Designing a minibinder against a halobacterial DUF7344 domain

This site posed a mixed chemical problem: acidic side chains lay beside aliphatic and aromatic ones, across helices and a proline-containing loop. A binder had to cover the nonpolar surface while accommodating the charges around it. The target was a DUF7344 domain-containing protein from Halobacteria, and the binder was a 65-residue miniprotein built on two helices. All structures and changes in binding described here came from a computer model's assessment of predicted interfaces, not from measurement.

Target sequence: MKTKPDDSSSGTSTGDLNPTTIFDLLAHDHRRYTLHYLSQKVGAVSLGDLAEQIAIWEADPTYDYYERVLTGLHHTHLPKLAGAGVVCYDVERETVEALDAVDCLTPHLTLTAAADLQ

Starting binder: PSAAALRAIASVLQPVLRPRFRKFIRRKAAKKKAGEEEEEEEEEEEERKIRSLAKILKAALRLLQ

The predicted pose of the binder on its target:
């Protein structure tokens, strides 16, 4: 018999997406756009394809903005999503793929979809 | 414009915008790799056209919501 009468230190860092983490992950529009795009695809997608679509969704399809989106994805957004366990970011292949944990975010993405994809 | 007109606009623009933007991006990237940094008038015009079409598509989709 295993007993744990006091487990006040049971907060784990492994794959646990509490509401504060969820909202932090979704607090940037490029992270939400990334998750929207991945929801429409099967398997890994290239960062180039992702950045192209983000620029079009924002009605700012310029080379300069495309490069800024790529830079932000590589340095900030994909590492943050990967660190939370919701995507797999392959830096050498320049690809990103949704992991099962992304399902925790889906209800919140549905609430923002109309505003984000207008 | 009517809902039918908005759907027609979206159906024409959605499949063409991304390939056109991708071609533009590839052209700009190739020129930058070759050390050609000056933007030509034709490239500026193409960028403006793509941006205009993207704004039209975004507006049409927003009105269909």
């Amino acid at each position: 018999m295993k007993t744990k009468p006091d487990d006040s230190s049971s907060g784990t860092s492994t794959g646990d997406l509490n509401p504060t983490t969820i909202f932090d992950l979704l607090a940037h529009d490029h992270r939400r756009y990334t998750l929207h795009y991945l929801s429409q695809k099967v398997g890994a997608v290239s960062l180039g394809d992702l950045a192209e679509q983000i620029a079009i969704w924002e009605a700012d399809p310029t080379y300069d903005y495309y490069e800024r989106v790529l830079t932000g994805l590589h340095h900030t957004h994909l590492p943050k999503l990967a660190g939370a366990g919701v995507v797999c970011y392959d830096v050498e292949r320049e690809t990103v793929e949704a992991l099962d944990a992304v399902d925790c975010l889906t209800p919140h993405l549905t609430l923002t979809a109309a505003a984000d994809l207008q | 414009p009517s809902a039918a007109a908005l759907r027609a606009i979206a159906s024409v623009l959605q499949p063409v915008l991304r390939p056109r933007f991708r071609k533009f991006i590839r052209r700009k990237a190739a020129k930058k790799k070759a050390g050609e940094e000056e933007e030509e008038e034709e490239e500026e015009e193409e960028e403006r056209k793509i941006r205009s079409l993207a704004k039209i598509l975004k507006a049409a989709l927003r009105l269909l919501q």

Initially, the binder's first helix placed R18 and R22 near the target's E52, with F21 and I25 against neighbouring nonpolar side chains. Its second helix lay over the target's loop from A59 to T62. Every mutation below was made in the binder.

The first trial combined I25→M and K58→Q, and ranked lower than the starting design. Methionine kept isoleucine's contacts with the target's Y63 and Y66 and also reached E52. Glutamine traded lysine's contact with the target's Q118 for one with A59 and a hydrogen bond to the W57 backbone. Losing a positive charge near an acidic surface may have hurt, but neither mutation was tested alone.

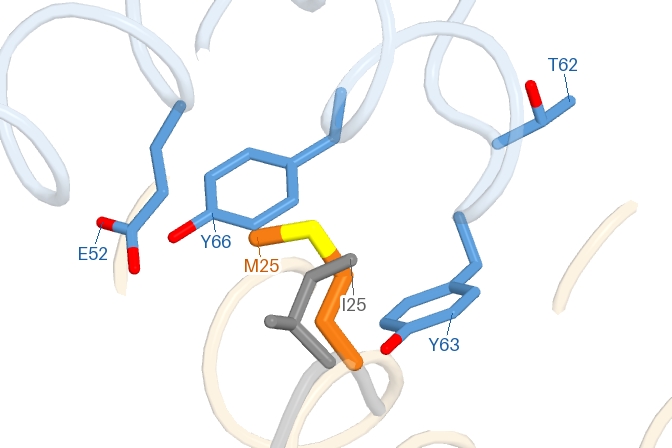
I25→M beside the target's E52, Y63 and Y66, with the old side chain gray, the new one orange and target residues blue. Here and below, any dashes link polar atoms that lie close in one sampled model; the description keeps to bonds found in a majority of the models.

With A54→L, the binder was predicted to bind far more weakly. Alanine on the second helix had rested against the target's A59 and P61, whereas the leucine variant could not be placed reliably. The loop probably left room for little more than a methyl group.

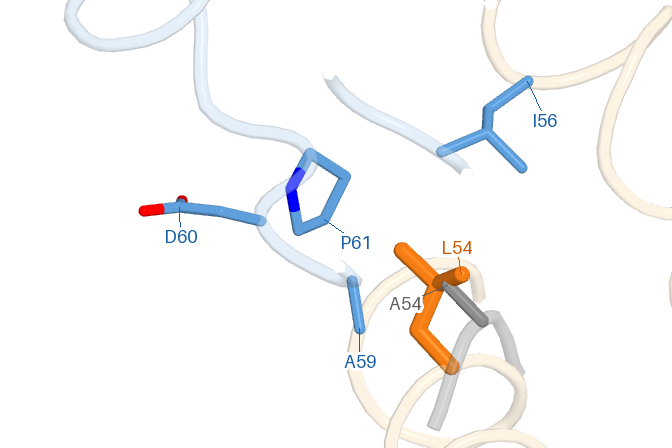
A54→L with the target's I56, A59, D60 and P61.

I50→L ranked higher and became the current lead. Both side chains, a turn away from the binder's A54, touched the target's P61, so the contacts did not explain the gain. Leucine favours helices more than isoleucine does, and may have steadied the second helix.

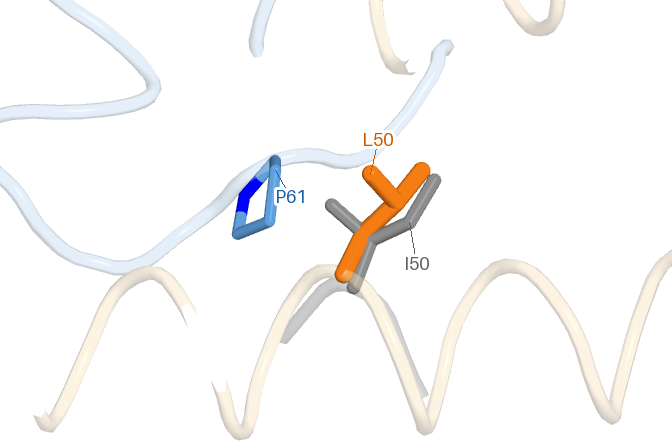
I50→L with the target's P61.

K58→E made the binder far less likely to bind, by the model. In the current lead, this lysine lay against the target's A59; with glutamate, no dependable complex emerged. Reversing the charge near the target's E58 and D60 plausibly introduced repulsion.

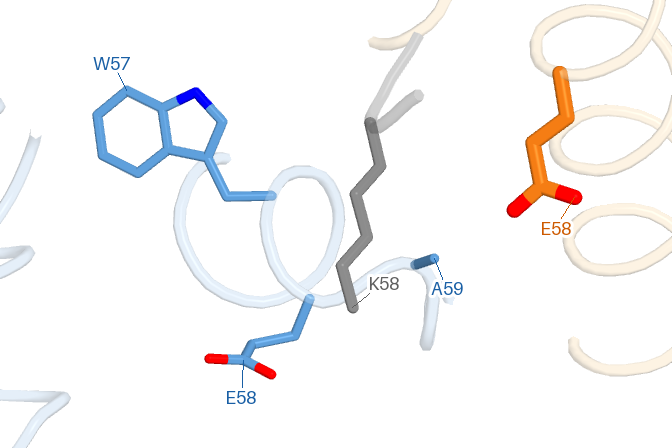
K58→E laid onto the earlier design's pose, with the target's W57, E58 and A59.

F21→S ranked far lower. The phenylalanine had sat at the centre of the interface, touching the target's E52, A55, I56, P61 and T62, and the serine variant had no convincing binding position. A small polar side chain presumably left this largely nonpolar hollow unfilled.

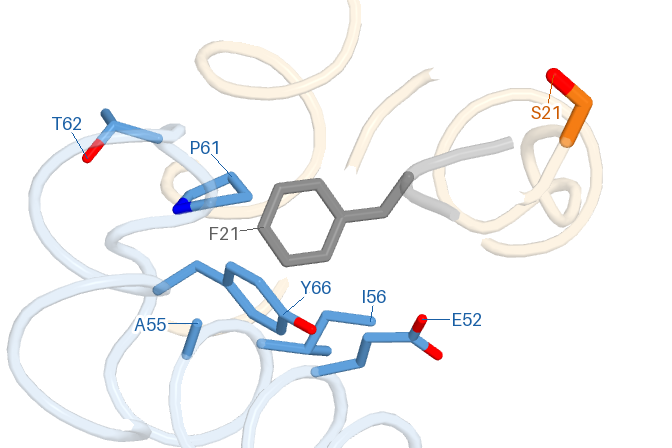
F21→S laid onto the earlier design's pose, with the target's E52, A55, I56, P61 and T62.

S11→A together with F24→L was predicted to bind more tightly, and both entered the current lead. Position 11 made no lasting target contact either way. Phenylalanine 24 had grazed the target's P61 and Y63, while leucine grazed only P61. Elsewhere, the binder's I25 reached the target's E52, its R18 lost a hydrogen bond to Y37, and its K32 left Y63. Both new residues suit helices, so the benefit may have been structural, though neither could be credited alone.

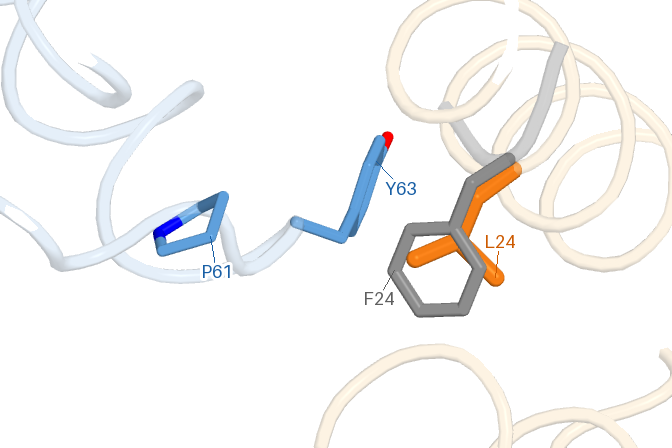
F24→L with the target's P61 and Y63.

Pairing I25→E with L50→F gave a design far less likely to bind, by the model. The binder's I25 had covered the target's E52, Y63 and Y66, and its L50 had touched P61, but the variant's placement was uncertain. A carboxylate beside the target's E52, a bulky ring against its loop, or both could have been responsible.

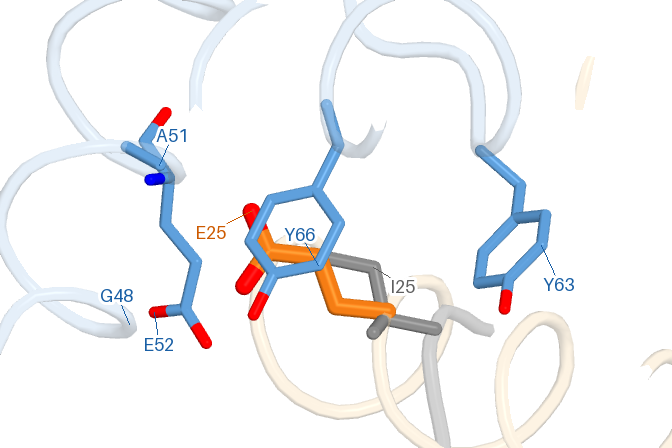
I25→E laid onto the earlier design's pose, with the target's E52, Y63 and Y66.

A29→V with E47→M ranked lower. Valine only brushed the target's Y63, against which alanine had nestled, while methionine kept glutamate's contact with T62. The binder's K32 regained Y63, but its R18 lost a salt bridge to the target's D49. That loss, or valine's poorer fit in a helix, may have contributed.

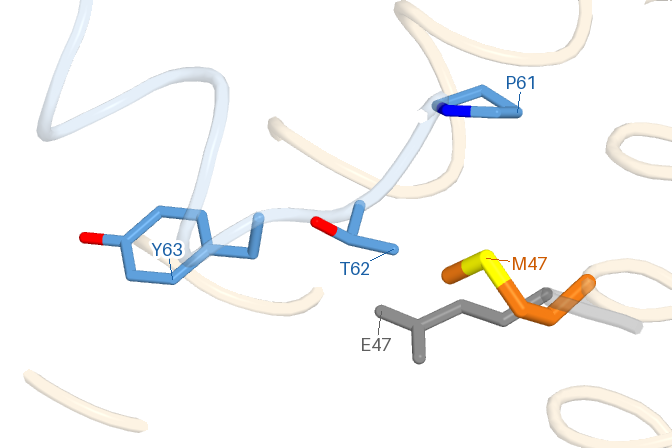
E47→M with the target's P61, T62 and Y63.

R22→K left predicted binding about the same, and arginine stayed. Lysine preserved the first helix's salt bridges to the target's D49 and E52, suggesting that either positive side chain could serve. New contacts from the binder's R62 and Q65 to the target's C-terminal end brought no evident benefit.

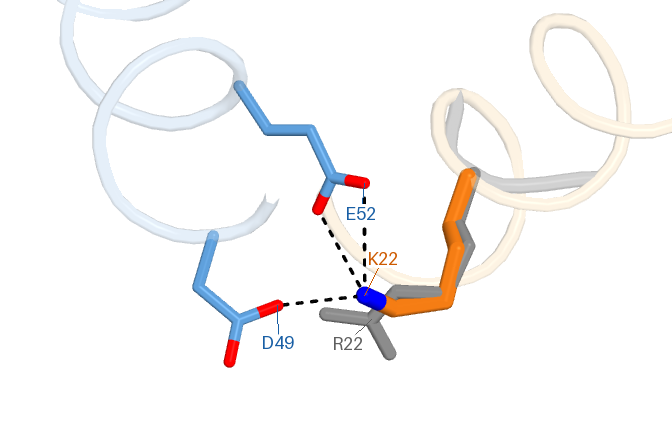
R22→K with the target's D49 and E52.

The combination of R18→K and A29→N ranked level with the current lead and was not kept. Arginine had formed salt bridges with the target's D49 and E52 and a hydrogen bond with Q53. Lysine retained the D49 bridge, touched E52 and hydrogen-bonded to Y37 and the D49 backbone. Asparagine added a hydrogen bond to the target's Y63, while the binder's R51 slipped off P61. These exchanges may simply have balanced out.

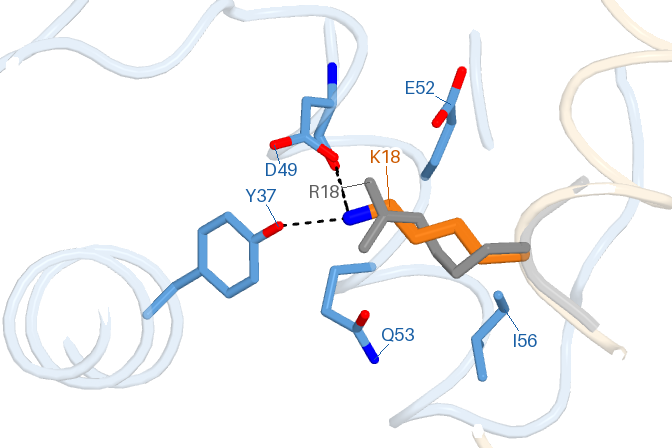
R18→K with the target's Y37, D49, E52, Q53 and I56.

E47→K plus A54→T was predicted to bind far more weakly. The original residues had met the target's loop, glutamate at T62 and alanine at A59 and P61, and the model found no trustworthy arrangement for the variant. Branched threonine may have crowded the loop, as leucine apparently had, although the charge reversal could also have mattered.

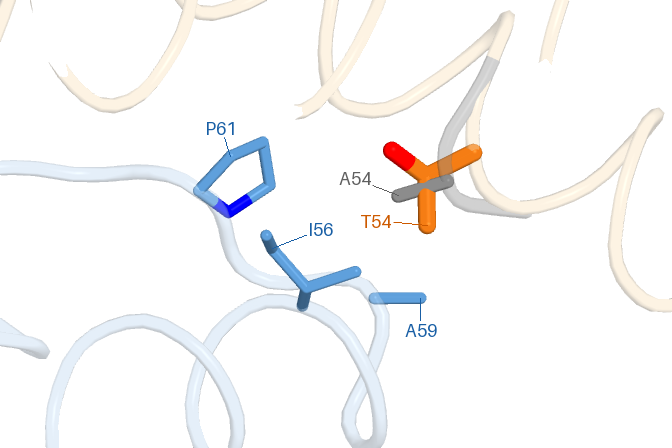
A54→T with the target's I56, A59 and P61.

For F21→L, the ranking was essentially unchanged, and phenylalanine remained. Leucine held the target's E52, I56 and P61 but gave up A55 and T62; meanwhile, the binder's R18 settled against E52 as I25 moved off it. Set beside the serine result, this suggested that the hollow needed nonpolar bulk but not necessarily a ring.

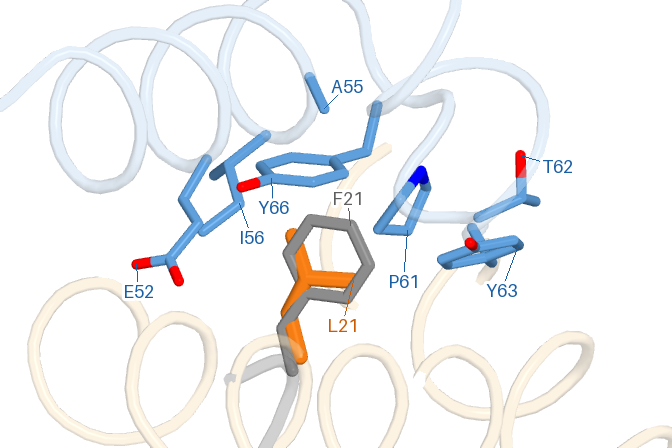
F21→L with the target's E52, A55, I56, P61 and T62.

Making F21→L and I25→L together left the binder about as likely to bind, by the model, so the current lead stood. Leucine 21 behaved as before, and leucine 25 kept the target's Y63 and Y66 without reaching E52. The binder's K32 gained Y63 and its A54 lost P61. Leucine appeared adequate at both central positions.

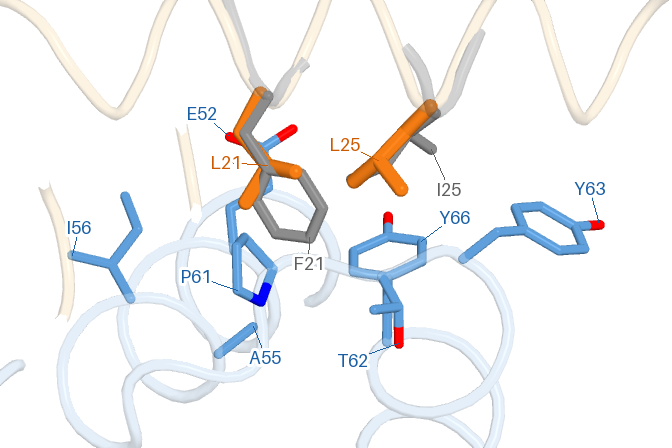
F21→L and I25→L with the target's E52, I56, P61, Y63 and Y66.

R18→L with I25→S ranked far lower. Leucine still lay against the target's E52 and I56, but could not reproduce arginine's salt bridges or its hydrogen bond to Q53. Serine scarcely reached the target's Y63 and lost E52 and Y66. The binder's F21 picked up Y66 and its Q65 picked up L117, which seemingly could not offset losing both charge pairing and nonpolar cover.

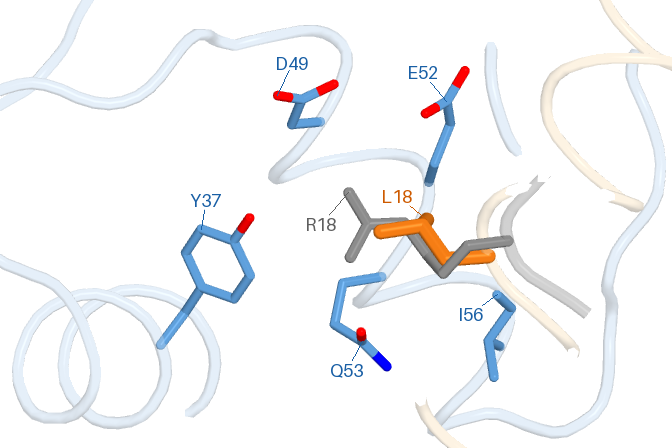
R18→L with the target's Y37, D49, E52, Q53 and I56.

F21→L alongside Q65→A made little difference to predicted binding, and neither was adopted. Leucine again covered less of the target than phenylalanine had. At the binder's tip, alanine touched the target's A114, where glutamine had made no persistent contact, and the binder's K58 reached L117. These peripheral contacts seemed to count for little.

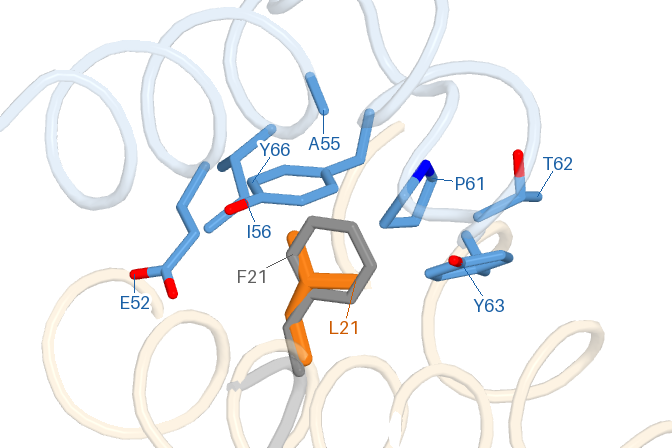
F21→L with the target's E52, A55, I56, P61 and T62.

P15→S with E40→D was predicted to bind more tightly and became the current lead. Neither position held a stable target contact before or after, although the binder's K58 and Q65 both gained the target's L117. Removing proline may have relaxed the first helix, or aspartate may have suited the binder's connecting loop. The contacts offered no direct explanation.

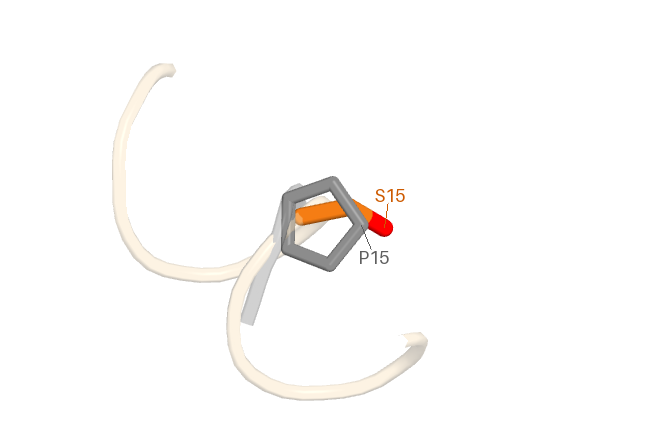
P15→S, with no target residue close enough to be drawn.

R22→V combined with A54→I was far less likely to bind, by the model, and was discarded. No credible complex replaced the one in which arginine paired with the target's D49 and E52 and alanine met A59 and P61. Valine could not form those salt bridges, and isoleucine probably crowded the loop; either might have sufficed.

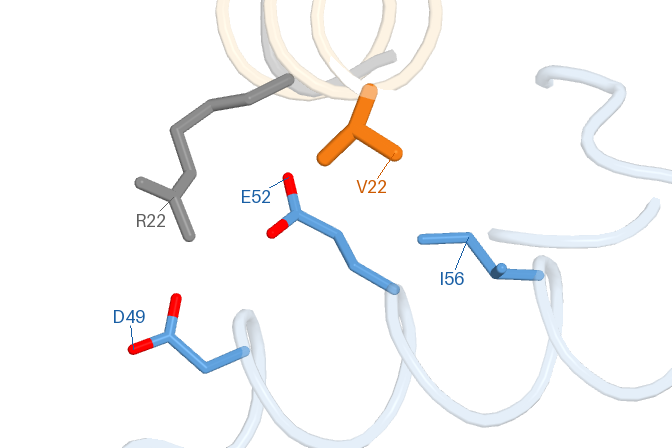
R22→V with the target's D49, E52 and I56.

The best design carried S11→A, P15→S, F24→L, E40→D and I50→L. It ranked far higher than the start, with a confidently predicted interface.

Final binder: PSAAALRAIAAVLQSVLRPRFRKLIRRKAAKKKAGEEEEDEEEEEEERKLRSLAKILKAALRLLQ

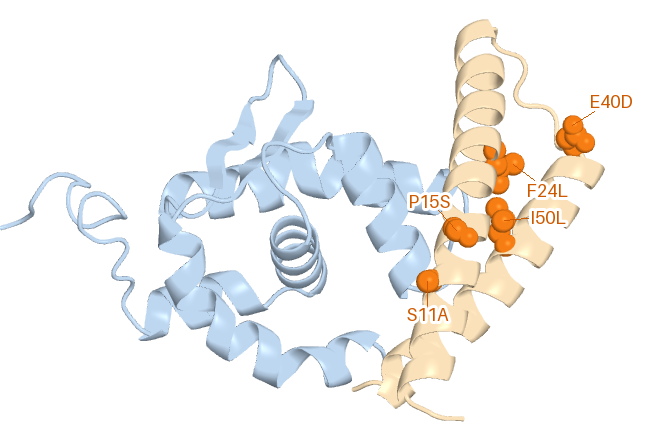
The final complex, with the target pale blue, the binder pale orange and side chains that differ from the start as orange spheres.

Overall, the predictions favoured positive side chains at binder positions 18 and 22, facing the target's D49 and E52. They favoured phenylalanine or leucine at 21, over the target's I56 and P61, and isoleucine or leucine at 25, against Y63 and Y66. Along the target's loop, they preferred leucine at binder position 50, alanine at 54 and lysine at 58. The clearest things to avoid were serine at 21, leucine at 54 and glutamate at 58. Paired mutations also cautioned against other enlargements at 54, polar residues at 25 and uncharged ones at 18 or 22. The predicted gains came from keeping this central chemistry while adjusting positions at its edge or away from the target.